# Minibinder mutations against fumarate hydratase

The target is bacterial anaerobic class I fumarate hydratase.

Target sequence: MNKPKKTAAPLSIAEPLRITAPFNGDDLKCLKAGDIVHLSGTIFSARDAAHKKLLEAIGWGLGLPVDIKNQAIFYLGPSPAPPGKPCGSIGPTTSARMDDMTEPLLKAGLKAAIGKGKRSENAKKLFRQYGAVYFVAVGGVAAYLSRKVKKIEVVAYRYLGPEAIYRLEVKDFPLIVAYDSHGGDIFTR

Starting binder sequence: QSFADKYGLNSEERVQLRLLEYLFGYELRELKNSEEERRDDVIELRDAIREFKRVAREQAAAQ

Computed backbone of the complex, before any changes:
């Protein structure tokens, strides 16, 4: 290895916090709105149709098809992988469409959601109430984000196609805290 | 005057630009220590910032 080890003399860039999913205990409690994180580990994707199915399962008293306790849900429907790549385009969908479907998942132990855009005031209060965090992902760089995904597979509701629940293995996936678990809100700054 | 103030970005747009600019700087810093694959990341992020700003200027001019 001939590369010199660089000291911490970077361009004027804040160092990210590194977090791992599934989350342990109070891992997310230290996060504040505006913090930039790099997420590694296992997360799930679920957008509109998958959310409706999860709520149906809860409403009928059924077990969920995946264990979401201490997990993150990314609001996306990924595109098909091109040849030789682990996944296709990765980018968030509009989070506000899931607002009214959020509380039952938080009650079941979900700790984080990932999406884009502002959410309702009621949804924001739920993240504080349940000690959970809402992250925003970057848009417009789908190839960049796809390179942070190591593996992706359907794990529930396969018949929904792109809106199936996928399990994603991610490495250093970049996010910013939009709502922290203490009532902080990046959009009001 | 910041770009966001000059072109009247809303709060969601400000968050997106902040994250894009962070990622570009991060990947550029890592490229100095790094492997060829980060060059593609830096180029994509640079182009995404350019496109974001082009759209913002265009929308401001149409007002």
């Amino acid at each position: 290895m001939n590369k010199p080890k660089k000291t911490a003399a970077p361009l004027s860039i804040a160092e990210p916090l590194r977090i791992t999913a599934p989350f342990n205990g109070d891992d997310l409690k230290c996060l504040k709105a505006g913090d930039i994180v790099h997420l590694s580990g296992t997360i799930f994707s679920a957008r509109d149709a998958a959310h409706k199915k999860l709520l149906e399962a809860i409403g009928w008293g059924l077990g969920l098809p995946v264990d979401i306790k201490n997990q993150a849900i990314f609001y996306l429907g990924p595109s098909p992988a091109p040849p030789g790549k682990p996944c296709g385009s990765i980018g968030p969908t509009t989070s506000a469409r899931m607002d009214d479907m959020t509380e039952p998942l938080l009650k079941a132990g979900l700790k984080a959601a990932i999406g884009k855009g502002k959410r309702s005031e009621n949804a924001k209060k739920l993240f504080r109430q349940y000690g959970a965090v809402y992250f925003v992902a970057v848009g417009g760089v789908a190839a960049y984000l796809s390179r942070k995904v190591k593996k992706i597979e359907v794990v529930a509701y396969r018949y929904l196609g792109p809106e199936a629940i996928y399990r994603l293995e991610v490495k250093d996936f970049p996010l910013i805290v939009a709502y922290d678990s203490h009532g902080g809100d990046i959009f009001t700054r | 005057q910041s770009f966001a103030d000059k072109y009247g970005l809303n709060s969601e747009e400000r968050v997106q630009l902040r994250l894009l600019e962070y990622l570009f700087g991060y990947e550029l810093r890592e490229l100095k220590n790094s492997e060829e694959e980060r060059r593609d990341d830096v180029i994509e992020l640079r182009d995404a910032i350019r496109e974001f700003k082009r759209v913002a200027r265009e929308q401001a001019a149409a007002q």

Every structure and binding verdict here comes from prediction, not measurement.

## p.Gly25Asn and p.Arg29Lys

Problem: Is the mutant with p.Gly25Asn and p.Arg29Lys a weaker or stronger partner for the target?

Solution: Apparently neither, by prediction, so the starting design remains the running best. In the binder's second helix, Gly25 grazes target Leu11 and Ile13, and Arg29 forms a salt bridge with target Glu15. Neither replacement keeps a steady contact, and binder Leu28 leaves target Leu11, suggesting that these contacts contribute little.

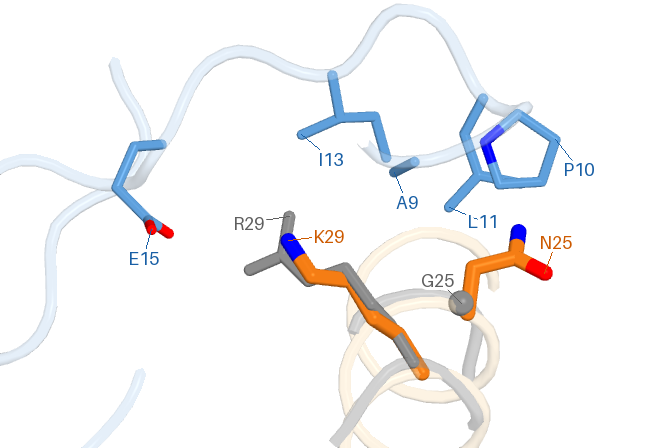
Mutations p.Gly25Asn and p.Arg29Lys, with old side chains gray, new ones orange, and target residues including Leu11, Ile13 and Glu15 blue. The close-ups each come from a single predicted structure, whose polar contacts are dashed; the text counts only contacts that most of the models share.

## p.Tyr22Ile and p.Arg29Val

Problem: Do p.Tyr22Ile and p.Arg29Val do anything to binding at all?

Solution: Not really; the pair is predicted to be neutral and is not kept. Binder Tyr22 rests against target Ile13 and Ile36 and hydrogen-bonds to target His38, whereas isoleucine retains only the Ile36 contact. Valine gives up the salt bridge to target Glu15, and binder Tyr26 loses target Arg18 and His38. These polar links appear dispensable here.

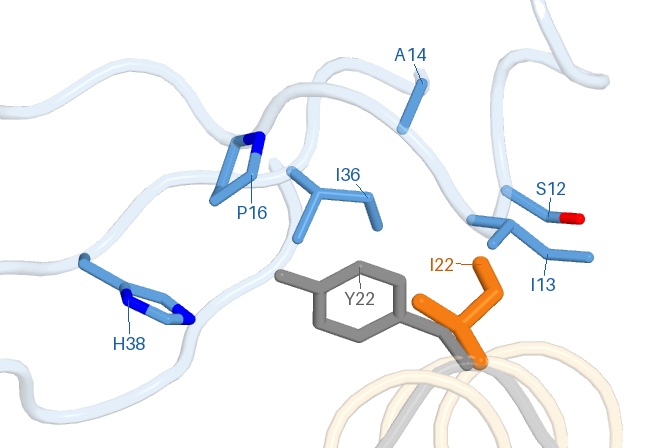
Mutation p.Tyr22Ile beside target Ile13, Ile36 and His38.

## p.Arg18His

Problem: Hypothetically, would p.Arg18His make this binder worse at binding the target or better?

Solution: Better, by prediction, and this mutant becomes the running best. Binder Arg18, in the second helix, hydrogen-bonds to the backbone of target Gly34 and lies against target Ile176. Histidine only brushes target Ile36 and Ile176. The shorter side chain may let the helix settle differently: binder Ser11 gains a hydrogen bond to the backbone of target Phe187, and binder Leu19 trades target Ala137 for Ile36.

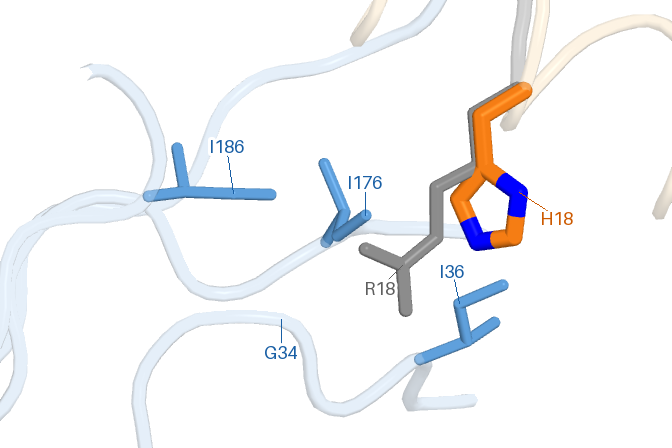
Mutation p.Arg18His beside target Gly34, Ile36 and Ile176.

## p.Leu31Tyr

Problem: How does the p.Leu31Tyr mutant stack up against the running best on binding?

Solution: Ahead of it in predicted binding, so the mutation is carried forward with p.Arg18His. At this position late in the binder's second helix, neither leucine nor tyrosine touches the target steadily. The contacts do not explain the gain.

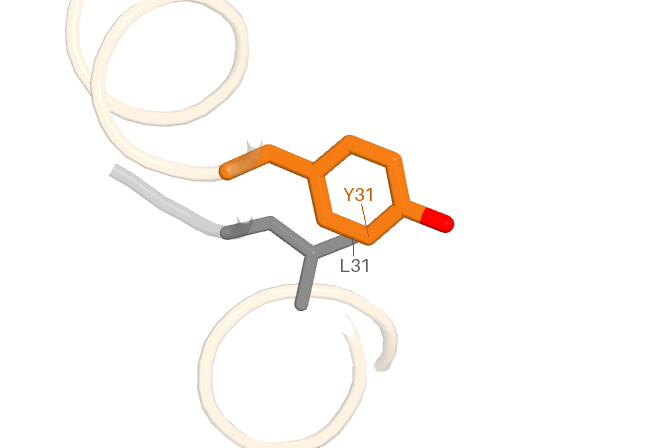
Mutation p.Leu31Tyr, with no target residue close enough to draw.

## p.Leu19Tyr and p.Asp41His

Problem: What do p.Leu19Tyr and p.Asp41His do to the interaction with the target?

Solution: They greatly loosen the modelled interaction and are dropped. Binder Leu19 sits among target Ile36, Val138 and Ile176; tyrosine leaves Ile36 and hydrogen-bonds to the backbone of target Pro174 and Leu175. In the binder's third helix, His41 touches target Tyr144 and Arg147 but lacks aspartate's salt bridge to the latter. Crowding of a hydrophobic patch, the lost charge pair, or both could be responsible.

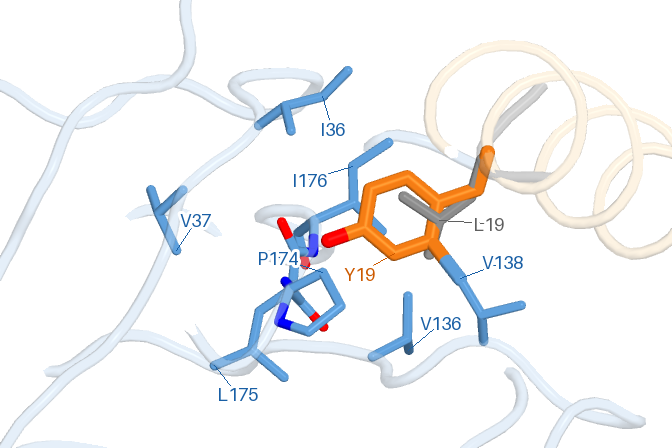
Mutation p.Leu19Tyr among target Ile36, Val138, Pro174, Leu175 and Ile176.

## p.Arg29Lys

Problem: Any binding penalty from p.Arg29Lys alone?

Solution: None is predicted, and no bonus either, so arginine stays. In the running best, binder Arg29 touches target Leu11, hydrogen-bonds to the backbone of target Ile13 and pairs with target Glu15. Lysine, also positive, keeps just the salt bridge, so the other two contacts seem to add little.

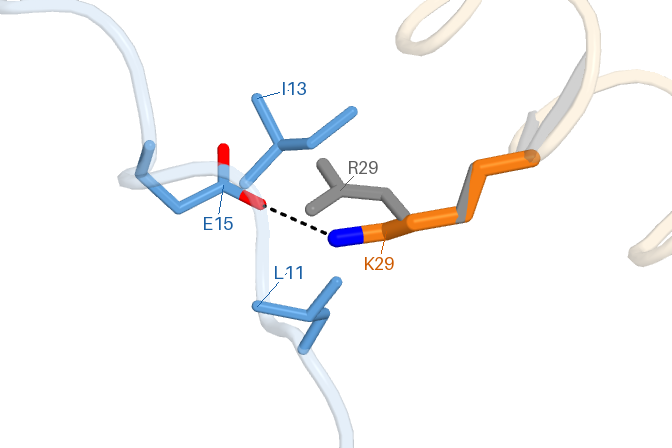
Mutation p.Arg29Lys beside target Leu11, Ile13 and Glu15.

## p.Glu30His and p.Lys32Leu

Problem: Is the mutant with p.Glu30His and p.Lys32Leu a weaker or stronger partner for the target?

Solution: Stronger, the prediction suggests, and both mutations join the running best. Near the end of the binder's second helix, Glu30 has no steady target contact, while His30 leans against target Ile13. Neither lysine nor leucine at position 32 engages the target, and binder Arg29 loses its salt bridge. A ring may suit the hydrophobic isoleucine better than a carboxylate does, but the two mutations' contributions cannot be separated.

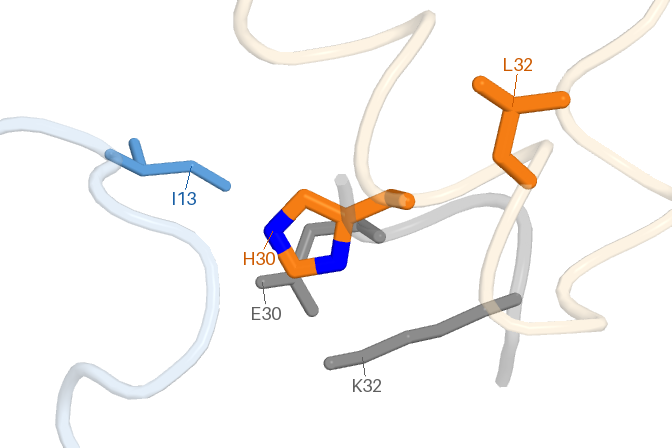
Mutations p.Glu30His and p.Lys32Leu with target Ile13.

## p.Leu20Ala and p.Glu27Leu

Problem: Do p.Leu20Ala and p.Glu27Leu do anything to binding at all?

Solution: Yes, they sharply weaken predicted binding, and neither is kept. Binder Leu20 presses against target Val138, which alanine hardly reaches. Binder Glu27 hydrogen-bonds to target Tyr144 and forms a salt bridge with target Lys148; leucine still touches the tyrosine but can make neither bond. The second helix thus loses both hydrophobic and polar contacts, and either loss may matter.

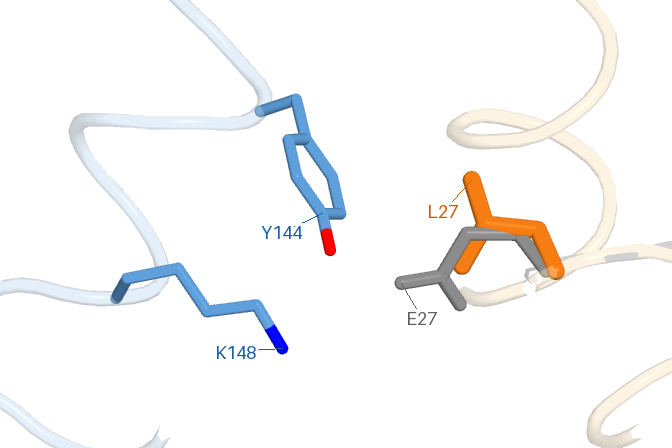
Mutation p.Glu27Leu beside target Tyr144 and Lys148.

## p.Asn33Ala

Problem: Would p.Asn33Ala make this binder worse at binding the target or better?

Solution: Worse, as modelled, so asparagine stays. Neither side chain at this binder loop position contacts the target steadily. Elsewhere, binder Ser11 loses its hydrogen bond to the backbone of target Phe187. Asparagine often stabilizes turns, so an indirect effect through loop shape is possible.

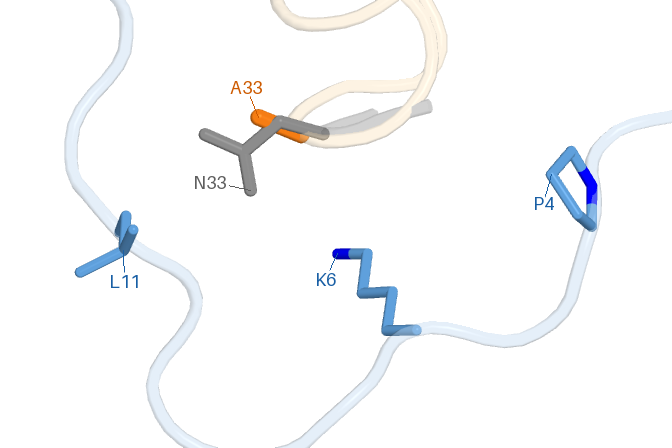
Mutation p.Asn33Ala with target Pro4, Lys6 and Leu11.

## p.Gln16Arg and p.Glu27Ala

Problem: How does the mutant with p.Gln16Arg and p.Glu27Ala stack up against the running best?

Solution: Behind it on predicted binding, so it is set aside. At binder position 16, arginine preserves glutamine's hydrogen bond to the backbone of target Gly139 but not its packing there. Binder Ala27 loses all of glutamate's contacts with target Tyr144 and Lys148, although binder Glu37 picks up the lysine. Both mutants lacking Glu27 suffer, which suggests it matters, though each carries a second mutation.

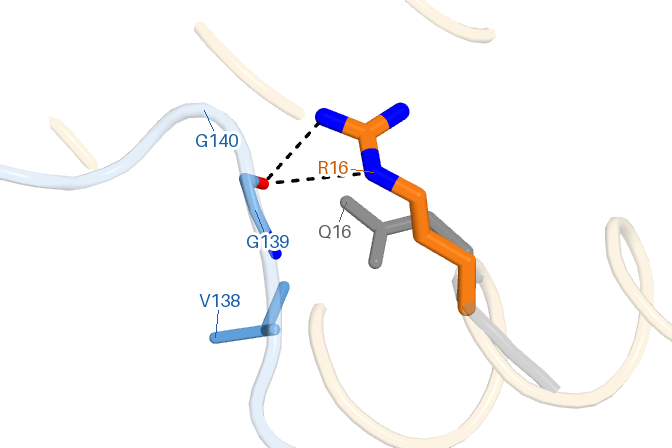
Mutation p.Gln16Arg beside target Val138, Gly139 and Gly140.

## p.Glu44Tyr

Problem: What does p.Glu44Tyr do to the interaction with the target?

Solution: Nothing notable; the modelled interaction holds and the running best is unchanged. Glu44, in the binder's third helix, hydrogen-bonds to the backbone of target Ala143 and Tyr144 and pairs with target Arg147. Tyrosine forfeits these bonds but still lies against target Val141, Ala143 and Tyr144. Its broad ring may make up the difference.

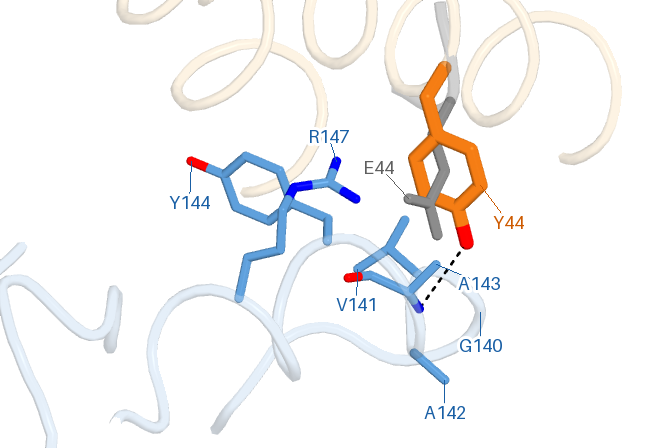
Mutation p.Glu44Tyr beside target Val141, Ala143, Tyr144 and Arg147.

## p.Leu23Ala and p.Arg29Lys

Problem: Any binding penalty from p.Leu23Ala with p.Arg29Lys?

Solution: None is computed, nor any bonus, and the pair is not kept. Binder Leu23 touches target Val138, Tyr144 and Pro174, while alanine reaches only Tyr144. At binder position 29, lysine swaps arginine's contact with target Leu11 for a salt bridge to target Glu15. The binder also shifts on the target, perhaps offsetting the lost bulk.

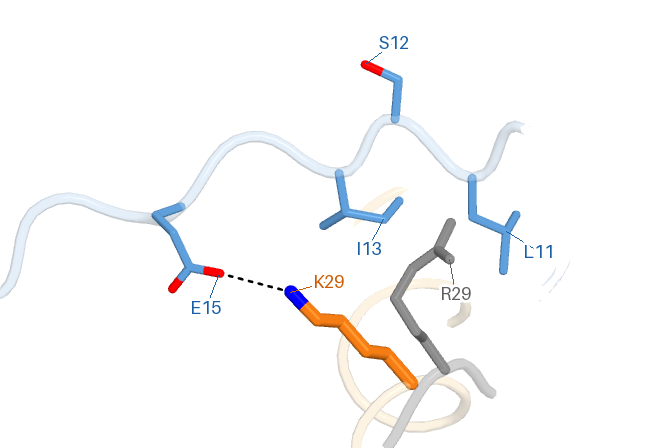
Mutation p.Arg29Lys beside target Leu11, Ser12, Ile13 and Glu15.

## p.Glu35Phe

Problem: Is the p.Glu35Phe mutant a weaker or stronger partner for the target?

Solution: Much weaker, by prediction, so glutamate stays. Neither residue at this binder loop position holds a target contact, and the small shifts elsewhere also occur in neutral mutants, so contacts do not explain the drop. A large hydrophobic ring may simply suit the loop poorly.

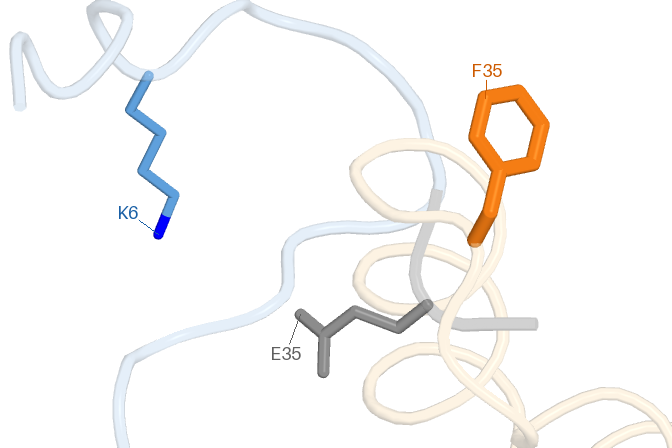
Mutation p.Glu35Phe with target Lys6.

## p.Leu19Val

Problem: Does p.Leu19Val do anything to binding at all?

Solution: Not really; it is predicted to be neutral, and leucine stays. Valine keeps target Val138 and Ile176 but no longer reaches target Ile36, and binder Leu23 loses target Val138 and Tyr144. This hydrophobic patch seems to tolerate a smaller aliphatic side chain.

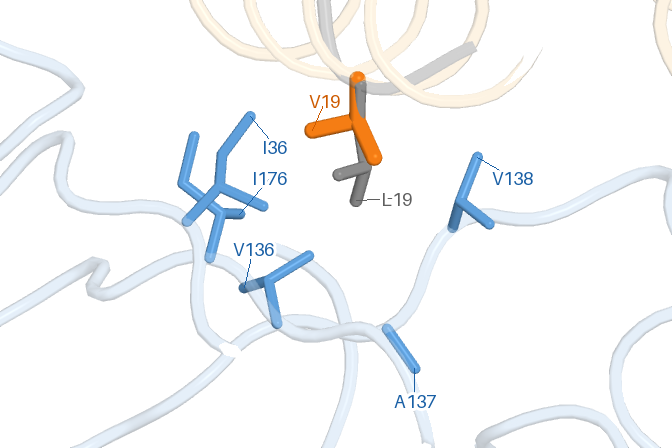
Mutation p.Leu19Val among target Ile36, Val138 and Ile176.

## p.Asp40Gly

Problem: Hypothetically, would p.Asp40Gly make this binder worse at binding the target or better?

Solution: Neither better nor worse, as modelled, and the mutation is not kept. Asp40, in the binder's third helix, only skims target Arg147, and glycine makes no steady contact, so there is probably little to lose.

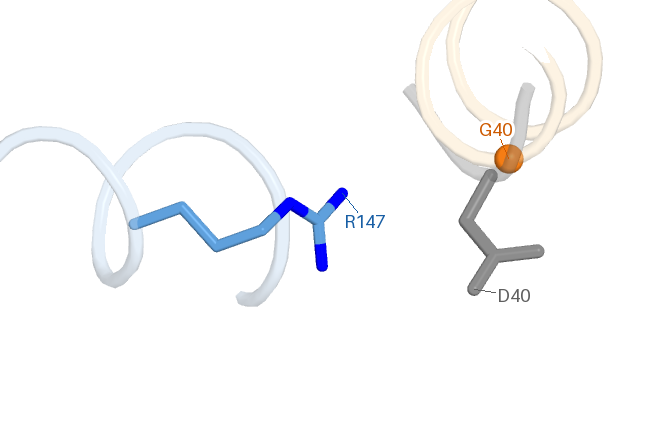
Mutation p.Asp40Gly beside target Arg147.

## p.Arg18His, p.Glu30His, p.Leu31Tyr and p.Lys32Leu together

The best design overall carries these four mutations and ranks far above the start in predicted binding, with a confidently modelled interface.

Final binder sequence: QSFADKYGLNSEERVQLHLLEYLFGYELRHYLNSEEERRDDVIELRDAIREFKRVAREQAAAQ

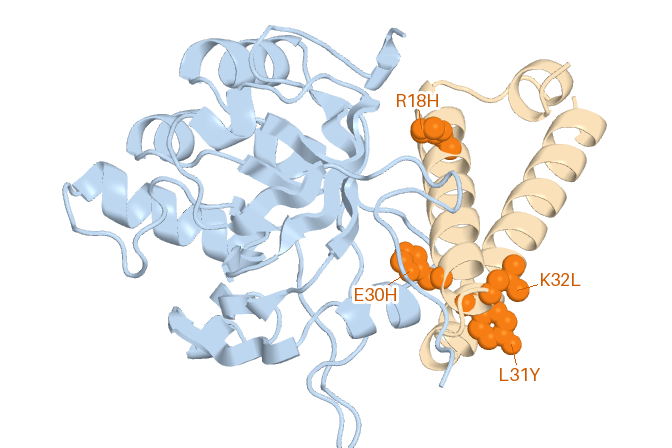
The whole final complex, target pale blue and binder pale orange, with side chains that differ from the start as orange spheres.

## What does this target want from a binder?

The predictions favor a second helix that lays hydrophobic side chains along the target: binder Val15, Leu19, Leu20 and Leu23 together cover target Ile36, Val138, Tyr144, Pro174, Ile176, Ile186 and Phe187. Position 19 accepts leucine or valine. Polar binder residues Ser11, Glu12 and Gln16 add hydrogen bonds around target Lys118, Phe187 and Gly139.

Facing the target helix that bears Tyr144, Arg147 and Lys148, the predictions favor acidic side chains at binder positions 27 and 41, although that evidence comes from double mutants. Binder position 44 covers the same helix with either glutamate or tyrosine. Histidine is favored at binder position 18, tyrosine at 31, and histidine at 30 together with leucine at 32, while a salt bridge from position 29 appears optional.

To preserve predicted binding, avoid pairing tyrosine at binder position 19 with loss of the acid at 41, or trimming Leu20 while removing the acid at 27. Keep the binder's loop residues Asn33 and Glu35 as well: the nonpolar replacement tried at each lowers predicted binding, even though neither steadily touches the target.